# Substitutions in a minibinder against a Gemmatimonas N-acetyltransferase

Target N-acetyltransferase: MSDSASSVIRMATVSDAPAWSDFARRVFLDTFGPNNDPDDLAEYMRDAFTHEQQRGELEDPQNRCMLAECEGVLAGYTLLRAGAYGASDESTDERLLQATRPLEIQRFYVDHAFHGRGIAQQMMAEALAHAVSLHSDVVWLGVWEHNPRAIRFYEKYGFFKAGAHRFRLGRDVQRDYVMMRPL

Starting binder, 66 residues: MTLEVDIFPLRDEDGDDYVLIRLTLKNDDSDDEKTEDVRIPGFFVHNRFDLAFFVSVAVKLFLKKQ

Modelled complex:
Amino acid sequence: MSDSASSVIRMATVSDAPAWSDFARRVFLDTFGPNNDPDDLAEYMRDAFTHEQQRGELEDPQNRCMLAECEGVLAGYTLLRAGAYGASDESTDERLLQATRPLEIQRFYVDHAFHGRGIAQQMMAEALAHAVSLHSDVVWLGVWEHNPRAIRFYEKYGFFKAGAHRFRLGRDVQRDYVMMRPL
Amino acid sequence: MTLEVDIFPLRDEDGDDYVLIRLTLKNDDSDDEKTEDVRIPGFFVHNRFDLAFFVSVAVKLFLKKQ
């Protein structure tokens, strides 16, 4: 009998596509449900968050999805991309440009309902251990410049700014920082 | 018709980060203007792809209501 009531971090398989799709749909409905007609939301979701879309991502051999489950409930996930090279629109740290076995953390989410339980910390530890098992030389990610909580979290785990991407969204030019951690 | 999109990183009274997406649709020929605010918990917006996703959804749903 396991005495742990805490999260379990595991690799996803294609059989997880329904649960992963349901998670994405839940986030969408929580965000847009209060202000929108249910029929409009249903119409949007008919073509988005499909099981086939998520299955396709899980079948891509470059993708490595880790799920965090807490008490049998999907509490978060991270999507890793092996061999995904980092670059930036600005001056870029040479170690990122010279990486030969990079690993990207493309997505990293913990459901708000499960904050404060160490889940993000466990997922990061497992992602870095996975990078070691792949013989990665760099782990890297993009993070929106106005997400200081995420930036501080990544700095805690040894990531530092290595570059940036500029993009236009709304009236202002926005920026993602490219952060890296050598292994 | 002119659509304006403004994005504000903010913090609520409990200290939790959120992103406010403000959509304004203006009639070029009148004083008519329609505005909607969409509030995204900050933990959903990790990078540029997340932000673009939420803005695109917000715009699509807002325009459908018009």
């Amino acid at each position: 009998m396991s005495d742990s009531a805490s999260s379990v971090i595991r690799m996803a398989t294609v059989s997880d596509a329904p649960a992963w799709s349901d998670f994405a749909r839940r986030v969408f409905l929580d965000t847009f449900g209060p202000n929108n007609d249910p029929d409009d939301l249903a119409e949007y979701m008919r073509d988005a968050f499909t099981h086939e879309q998520q299955r396709g991502e899980l079948e891509d051999p470059q993708n490595r999805c880790m799920l965090a489950e807490c008490e049998g409930v999907l509490a978060g996930y991270t999507l890793l991309r092996a061999g995904a090279y980092g670059a930036s629109d600005e001056s870029t740290d040479e170690r990122l440009l010279q990486a030969t076995r990079p690993l990207e953390i493309q997505r990293f989410y913990v459901d708000h309902a499960f904050h404060g339980r160490g889940i993000a910390q466990q997922m990061m530890a497992e992602a870095l251990a996975h990078a070691v098992s792949l013989h990665s030389d760099v782990v890297w990610l993009g993070v929106w410049e106005h997400n200081p909580r995420a930036i501080r979290f990544y700095e805690k785990y040894g990531f530092f700014k290595a570059g940036a991407h500029r993009f236009r969204l709304g009236r202002d030019v926005q920026r993602d920082y490219v952060m890296m951690r050598p292994l | 018709m002119t659509l304006e999109v403004d994005i504000f990183p903010l913090r609520d009274e409990d200290g939790d980060d959120y992103v406010l997406i403000r959509l304004t649709l203006k009639n070029d020929d009148s004083d008519d203007e329609k505005t909607e605010d969409v509030r995204i918990p900050g933990f959903f917006v990790h990078n540029r792809f997340d932000l673009a996703f939420f803005v695109s959804v917000a715009v699509k749903l807002f325009l459908k209501k018009q």

The target site included a hydrophobic helical face (Phe23, Val27, Phe28, Phe32, Tyr44), strands bearing Tyr109, Trp144, Phe167 and Leu169, and a loop carrying Arg171. Nothing was assayed; all structures and effects on binding were predicted by a model. Each candidate was built on the best design so far, called the template, and compared with it.

## Phe49 to Arg, Val57 to Ala

With arginine in place of Phe49 and alanine in place of Val57, both in its helix, the binder was predicted to bind tighter. Phe49 had lacked a steady partner, whereas Arg49 lay against target Arg107 despite their like charges. Ala57 kept valine's contacts with target Phe28, Phe32 and Tyr44, while binder Phe53 and Ala58 newly reached Phe28 and Phe32, respectively. A smaller side chain may have let the helix settle closer, though neither substitution was isolated. Both were carried forward.

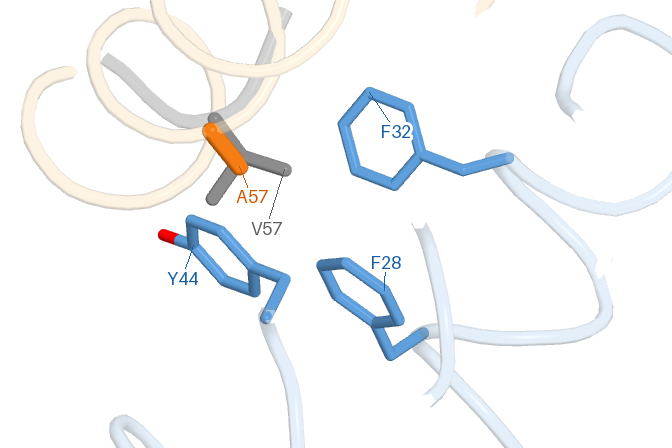
Alanine in place of Val57 beside target Phe28, Phe32 and Tyr44, with the old side chain gray, the new one orange and target residues blue. Here and below, any dashes link polar atoms that lie close in one sampled model; the description keeps to bonds found in a majority of the models.

## Asp50 to Gln, Ala57 to Asp

Against the template, the candidate with glutamine in place of Asp50 and aspartate in place of Ala57 lost on predicted affinity. Binder Asp50 had touched and hydrogen-bonded to target Tyr109; glutamine met target Arg107 instead. Asp57 gained a hydrogen bond to target Tyr44 but put a charge among aromatic rings, where shedding water is costly. Either helix change could have been responsible.

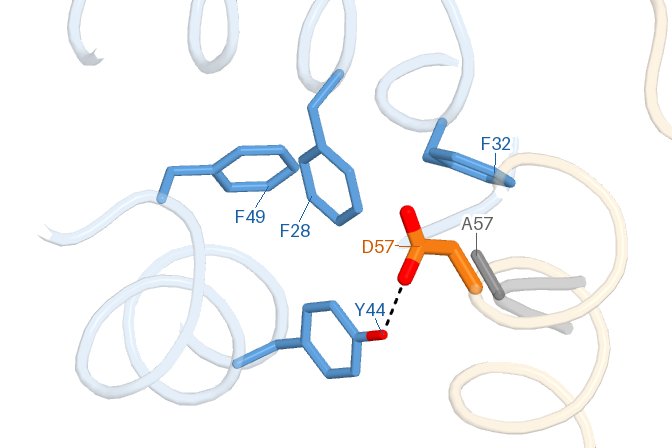
Aspartate in place of Ala57, with target Phe28, Phe32, Tyr44 and Phe49.

## Arg48 to Lys

Computed binding strength with lysine in place of Arg48 was higher than for the template. At the start of the binder helix, arginine had rested on target His165, Phe167 and Asp176. Lysine kept only the Phe167 contact and the backbone hydrogen bond to Asp176, and binder Leu51 left target Leu169. However, binder Phe43 gained target Val110 and Asp111, and binder Phe44 gained target Phe23, so the benefit may have come from a better-seated loop. Lys48 entered the template.

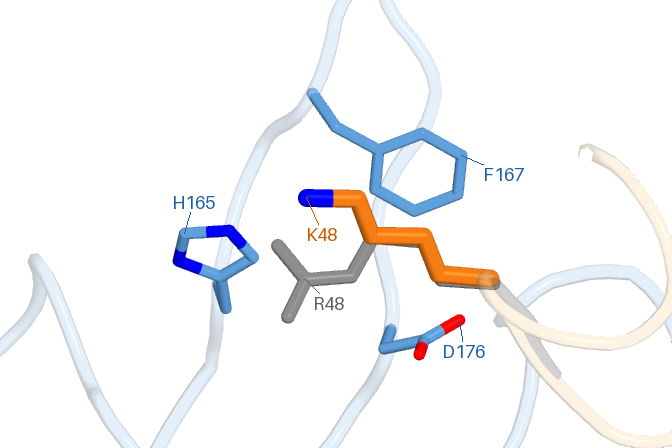
Lysine in place of Arg48, with target His165, Phe167 and Asp176.

## Phe44 to His, Asp50 to Val

With histidine in place of Phe44 and valine in place of Asp50, the binder was expected to bind more loosely. The loop phenylalanine had covered target Phe23, Ala24, Val27 and Tyr109, but the smaller, more polar histidine reached only Tyr109. Valine could not reproduce aspartate's hydrogen bond to that tyrosine and found no lasting partner. Both losses plausibly mattered.

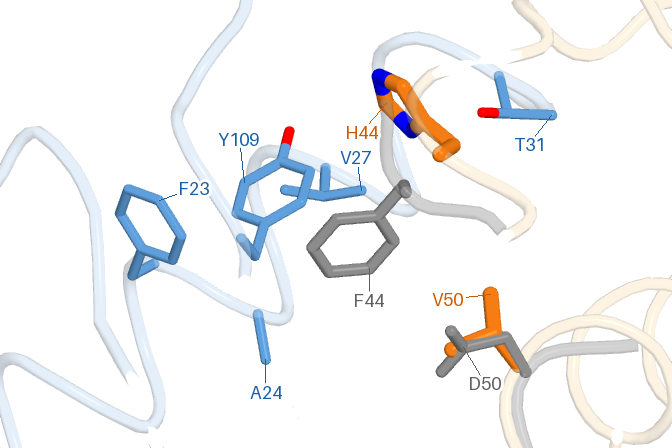
Histidine in place of Phe44 and valine in place of Asp50, with target Phe23, Ala24, Val27, Thr31 and Tyr109.

## Asp17 to Glu, Leu51 to Lys

The candidate with glutamate in place of Asp17 and lysine in place of Leu51 lost heavily to the template on modelled affinity. In the binder helix, Leu51 had nestled against target Trp144 and Phe167. Lysine stayed there and formed a salt bridge to target Asp176, which perhaps failed to repay the cost of a charge in hydrophobic surroundings. The second-strand change, trading a glancing contact with target Arg149 for one with Pro148, may also have contributed.

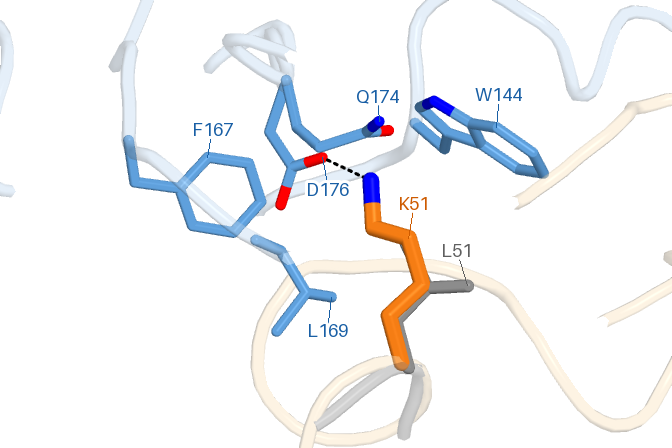
Lysine in place of Leu51, with target Trp144, Phe167, Leu169, Gln174 and Asp176.

## Glu4 to Asp, Phe54 to Met

Predicted binding strength with aspartate in place of Glu4 and methionine in place of Phe54 exceeded the template's. On the first strand, the shorter acid preserved the salt bridge to target Arg171. In the helix, Phe54 had touched target Val27 and Phe32, while methionine reached Phe28, Thr31 and Phe32, suggesting that a flexible chain fitted this face better than a rigid ring. Hydrogen bonds also appeared from binder Asn47 to the target Gln106 backbone and from binder Arg49 to target Tyr109. Both substitutions were kept.

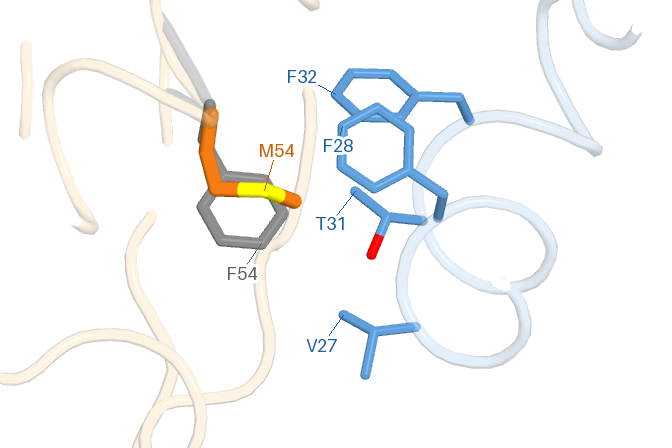
Methionine in place of Phe54, with target Val27, Phe28, Thr31 and Phe32.

## Val19 to Ala, Asn27 to Asp

With alanine in place of Val19 and aspartate in place of Asn27, the binder was predicted to bind far more loosely. On the second strand, alanine still touched target Trp144 but offered less hydrophobic surface than valine. Binder loop position 27 had no stable target contact before or after. Among other shifts, binder Asp17 lost its salt bridge to target Arg149. Thinner cover for the tryptophan was a possible cause, though the contacts did not fully explain so large a drop.

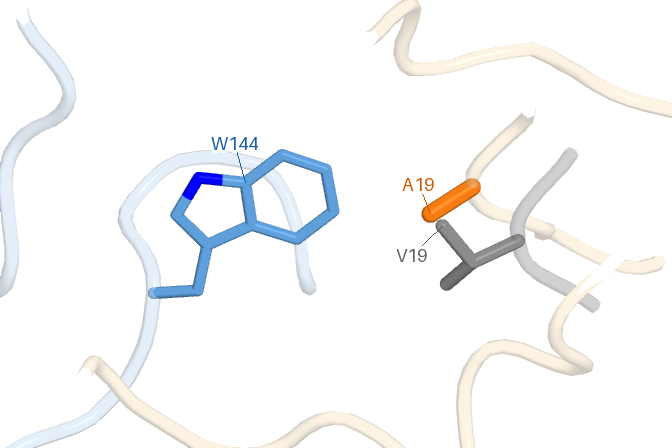
Alanine in place of Val19, with target Trp144.

## Ala57 to Ile

Against the template, isoleucine in place of Ala57 lost on computed affinity. It met the same target rings, Phe28, Phe32 and Tyr44, but the backbone hydrogen bond to Tyr44 disappeared, as did the bond from binder Arg49 to target Tyr109. Since isoleucine is hydrophobic and came alone, the result pointed to excess bulk at a spot where the helix approached the target closely.

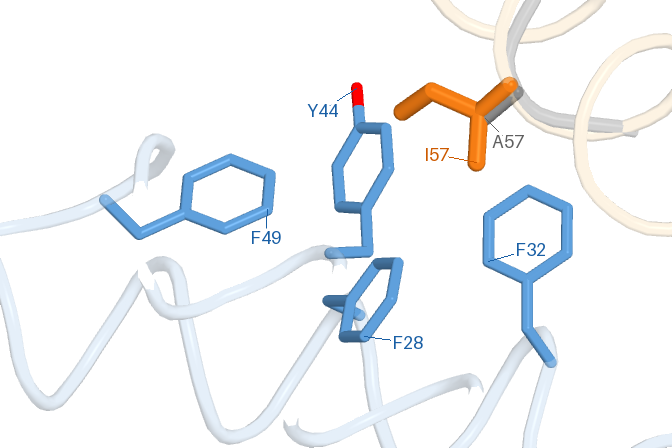
Isoleucine in place of Ala57, with target Phe28, Phe32, Tyr44 and Phe49.

## Met54 to Phe, Ala57 to Val

Modelled binding strength with phenylalanine in place of Met54 and valine in place of Ala57 was lower than for the template. Restoring these starting residues cost position 54 its contact with target Phe28 and position 57 its backbone hydrogen bond to target Tyr44. Their effects could not be separated, but valine echoed isoleucine, consistent with a branched side chain crowding this surface.

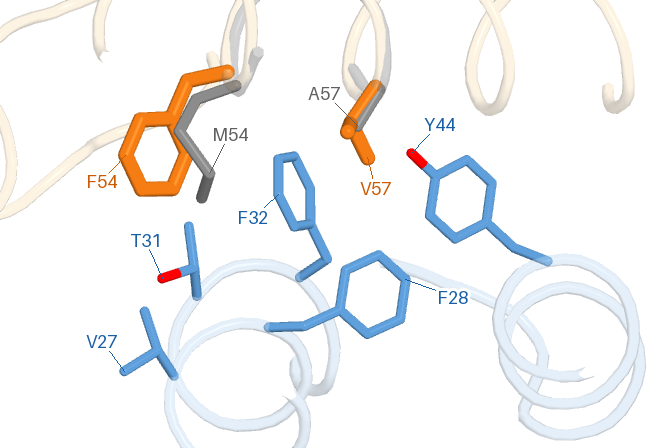
Phenylalanine in place of Met54 and valine in place of Ala57, with target Val27, Phe28, Thr31, Phe32 and Tyr44.

## Lys26 to Arg

With arginine in place of Lys26, the binder was expected to bind about as before. The second-strand lysine had sat near the like charge of target Arg171, while arginine made no persistent contact. Relieving that proximity apparently counted for little, and the template kept lysine.

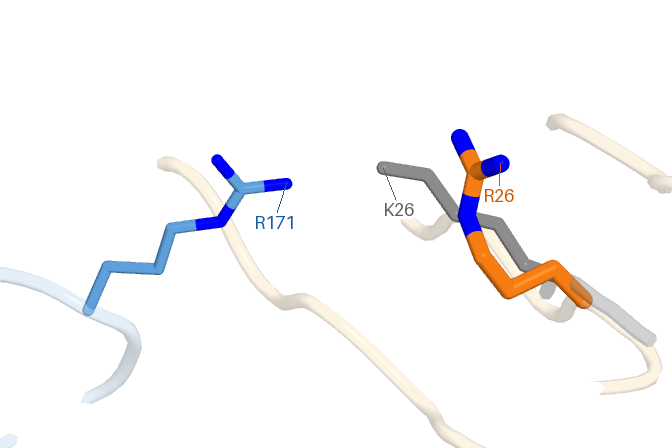
Arginine in place of Lys26, with target Arg171.

## Asp6 to Arg

Arginine in place of Asp6 roughly tied with the template on predicted affinity. The first-strand aspartate had formed a salt bridge with target Arg171. Arginine lay against that like-charged residue and paired with target Asp172 instead. Adjacent opposite charges on the target loop probably let one bridge stand in for another. Asp6 stayed.

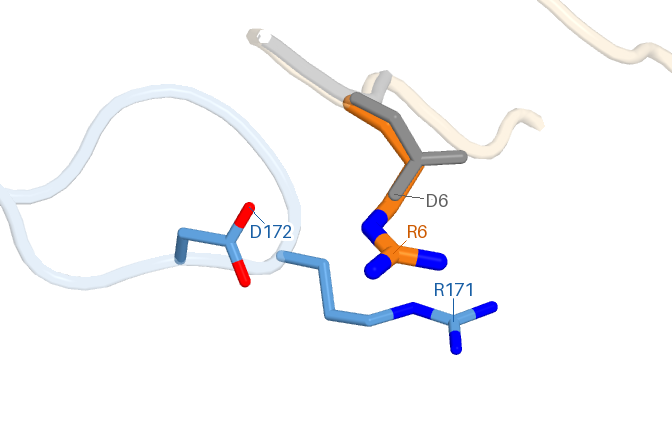
Arginine in place of Asp6, with target Arg171 and Asp172.

## Asp6 to Arg, Val45 to Ile

Computed binding strength with arginine in place of Asp6 and isoleucine in place of Val45 seemed level with the template. Position 6 again switched its salt bridge from target Arg171 to Asp172. In the binder loop, isoleucine kept valine's backbone hydrogen bond to target Asn147 and also reached target Trp144. Arg6 alone had tied too, so the added contact brought no evident benefit. Neither was adopted.

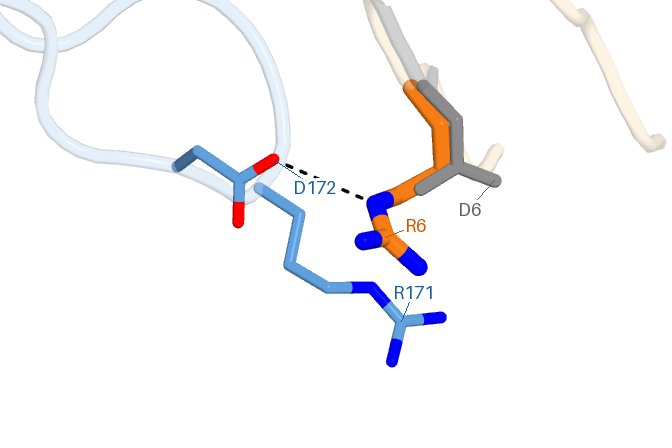
Arginine in place of Asp6, beside target Arg171 and Asp172.

## Phe44 to Gln, Ser56 to Lys

With glutamine in place of Phe44 and lysine in place of Ser56, the binder was predicted to bind more loosely. Glutamine exchanged the ring's packing against target Phe23, Ala24, Val27 and Tyr109 for a hydrogen bond to target Thr31. Helix position 56 only grazed target Tyr44 with either side chain. As in the histidine candidate, lost hydrophobic coverage at binder position 44 was a likely cause.

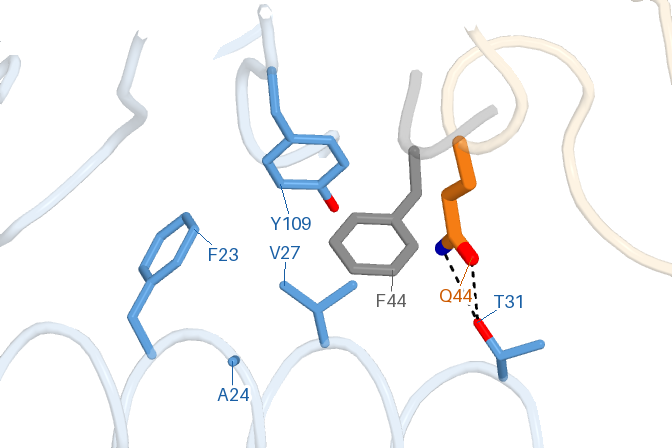
Glutamine in place of Phe44, with target Phe23, Ala24, Val27, Thr31 and Tyr109.

## Asp6 to Arg, Gly42 to Thr

The candidate with arginine in place of Asp6 and threonine in place of Gly42 about matched the template on modelled affinity. Arg6 once more paired with target Asp172. The loop glycine had scarcely reached target Asn147, whereas threonine touched it, formed a backbone hydrogen bond to it and met target Trp144. Binder Ile7 and Pro9 came off that tryptophan, so gains and losses may have cancelled. The template was unchanged.

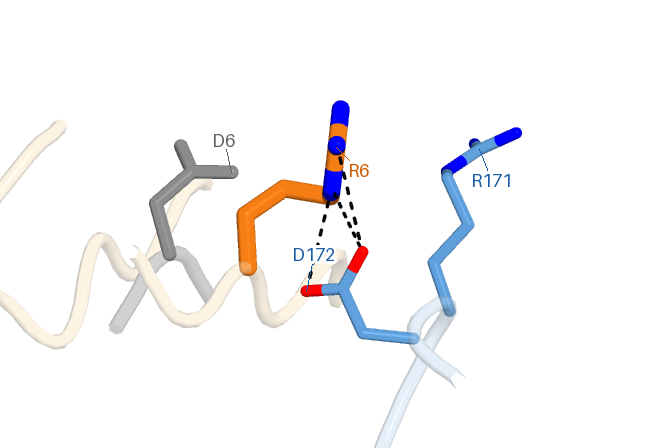
Arginine in place of Asp6, shown with target Arg171 and Asp172.

## Ala52 to Ser

Predicted binding strength with serine in place of Ala52 was about level with the template. Both small residues merely brushed target Leu169 from the binder helix, and no other contact changed. The hydroxyl apparently had little to gain or disturb there, and alanine was retained.

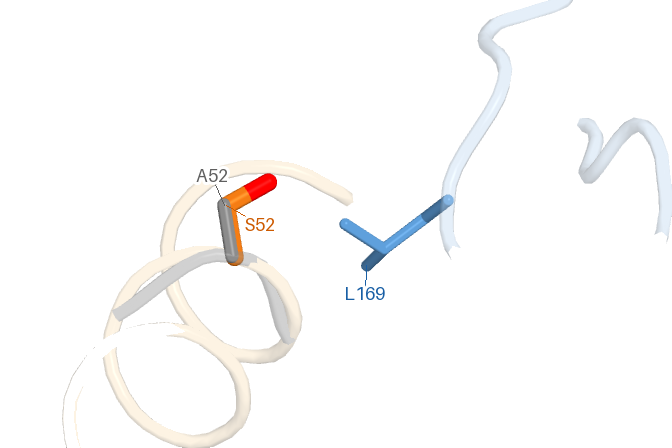
Serine in place of Ala52, with target Leu169.

## Lys65 to Tyr

With tyrosine in place of Lys65, the binder was computed to bind more loosely. Near the end of the helix, lysine had donated a hydrogen bond to the backbone of target Asn35; tyrosine leaned on target Asp40 instead. Farther away, binder Phe44 lost target Phe23 and binder Met54 lost target Phe28. A long, flexible donor seemed to suit this polar edge better than a ring.

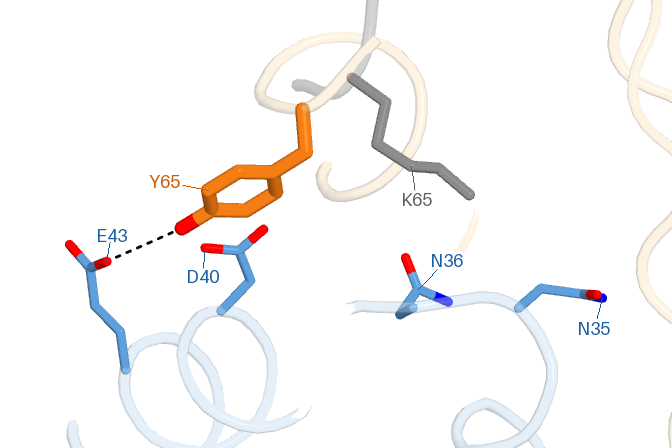
Tyrosine in place of Lys65, with target Asn35, Asn36, Asp40 and Glu43.

## Phe43 to Ser, Lys48 to Phe

Against the template, the candidate with serine in place of Phe43 and phenylalanine in place of Lys48 lost on predicted affinity. The loop's Phe43 had spanned target Phe23, Val27, Val110, Asp111 and His112, while serine only skimmed target Tyr109 and His115. Neighbouring binder Phe44 also lost target Phe23 and Ala24. Phe48 reproduced lysine's contacts, so removal of the loop ring was the likelier cause.

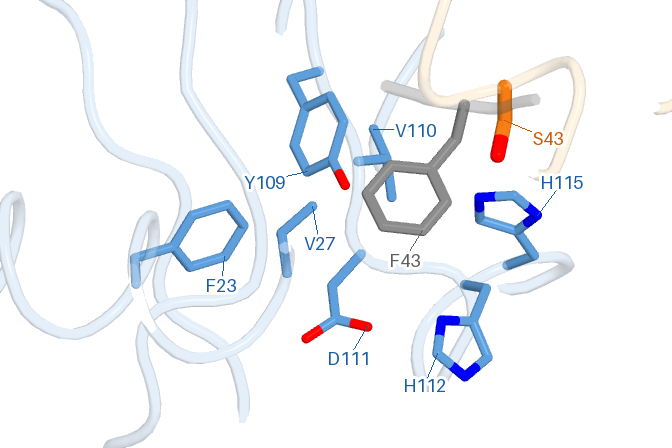
Serine in place of Phe43, with target Phe23, Val27, Tyr109, Val110, Asp111, His112 and His115.

## Asp4 to Glu

Modelled binding strength with glutamate in place of Asp4 seemed level with the template. The longer acid still lay against target Arg171, though without the salt bridge. This lone reversal suggested that the earlier gain from Asp4 and Met54 had come mainly from the methionine. Asp4 remained.

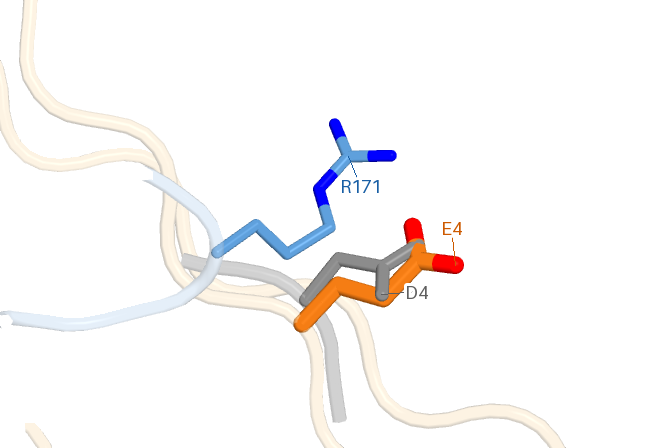
Glutamate in place of Asp4, with target Arg171.

## The final design

The best design overall carried aspartate in place of Glu4, lysine in place of Arg48, arginine in place of Phe49, methionine in place of Phe54 and alanine in place of Val57. It was predicted to bind far better than the starting binder, and its interface was modelled with confidence.

Final binder: MTLDVDIFPLRDEDGDDYVLIRLTLKNDDSDDEKTEDVRIPGFFVHNKRDLAFMVSAAVKLFLKKQ

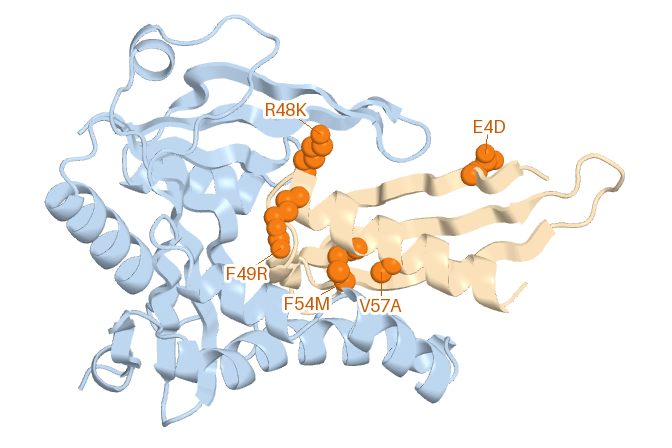
The whole final complex, with the target pale blue, the binder pale orange and side chains that differ from the start as orange spheres.

## What this target wanted from a binder

Against target Phe28, Phe32 and Tyr44, the predictions favored a close-fitting nonpolar helix, with flexible methionine at binder position 54 and small alanine at 57. They also favored phenylalanines at binder loop positions 43 and 44 to cover target Phe23 and Val27, and leucine at 51 and valine at 19 against target Trp144. The preferred polar residues on the binder were Asp50 bonding to target Tyr109, Lys65 reaching the target Asn35 backbone, and lysine over arginine at 48. Binder His46 and Asn47 hydrogen-bonded to the target's strands but were never varied.

The changes to avoid, by these predictions, were bulk or charge at binder position 57, polar replacements for the loop rings, loss of the hydrogen bonds at 50 and 65, and especially a charge at 51 or a smaller residue at 19, although many of these lessons rested on paired substitutions. Binder positions 4, 6 and 26 near target Arg171 tolerated the charged alternatives tried, and extra contacts from positions 42 and 45 brought no predicted gain.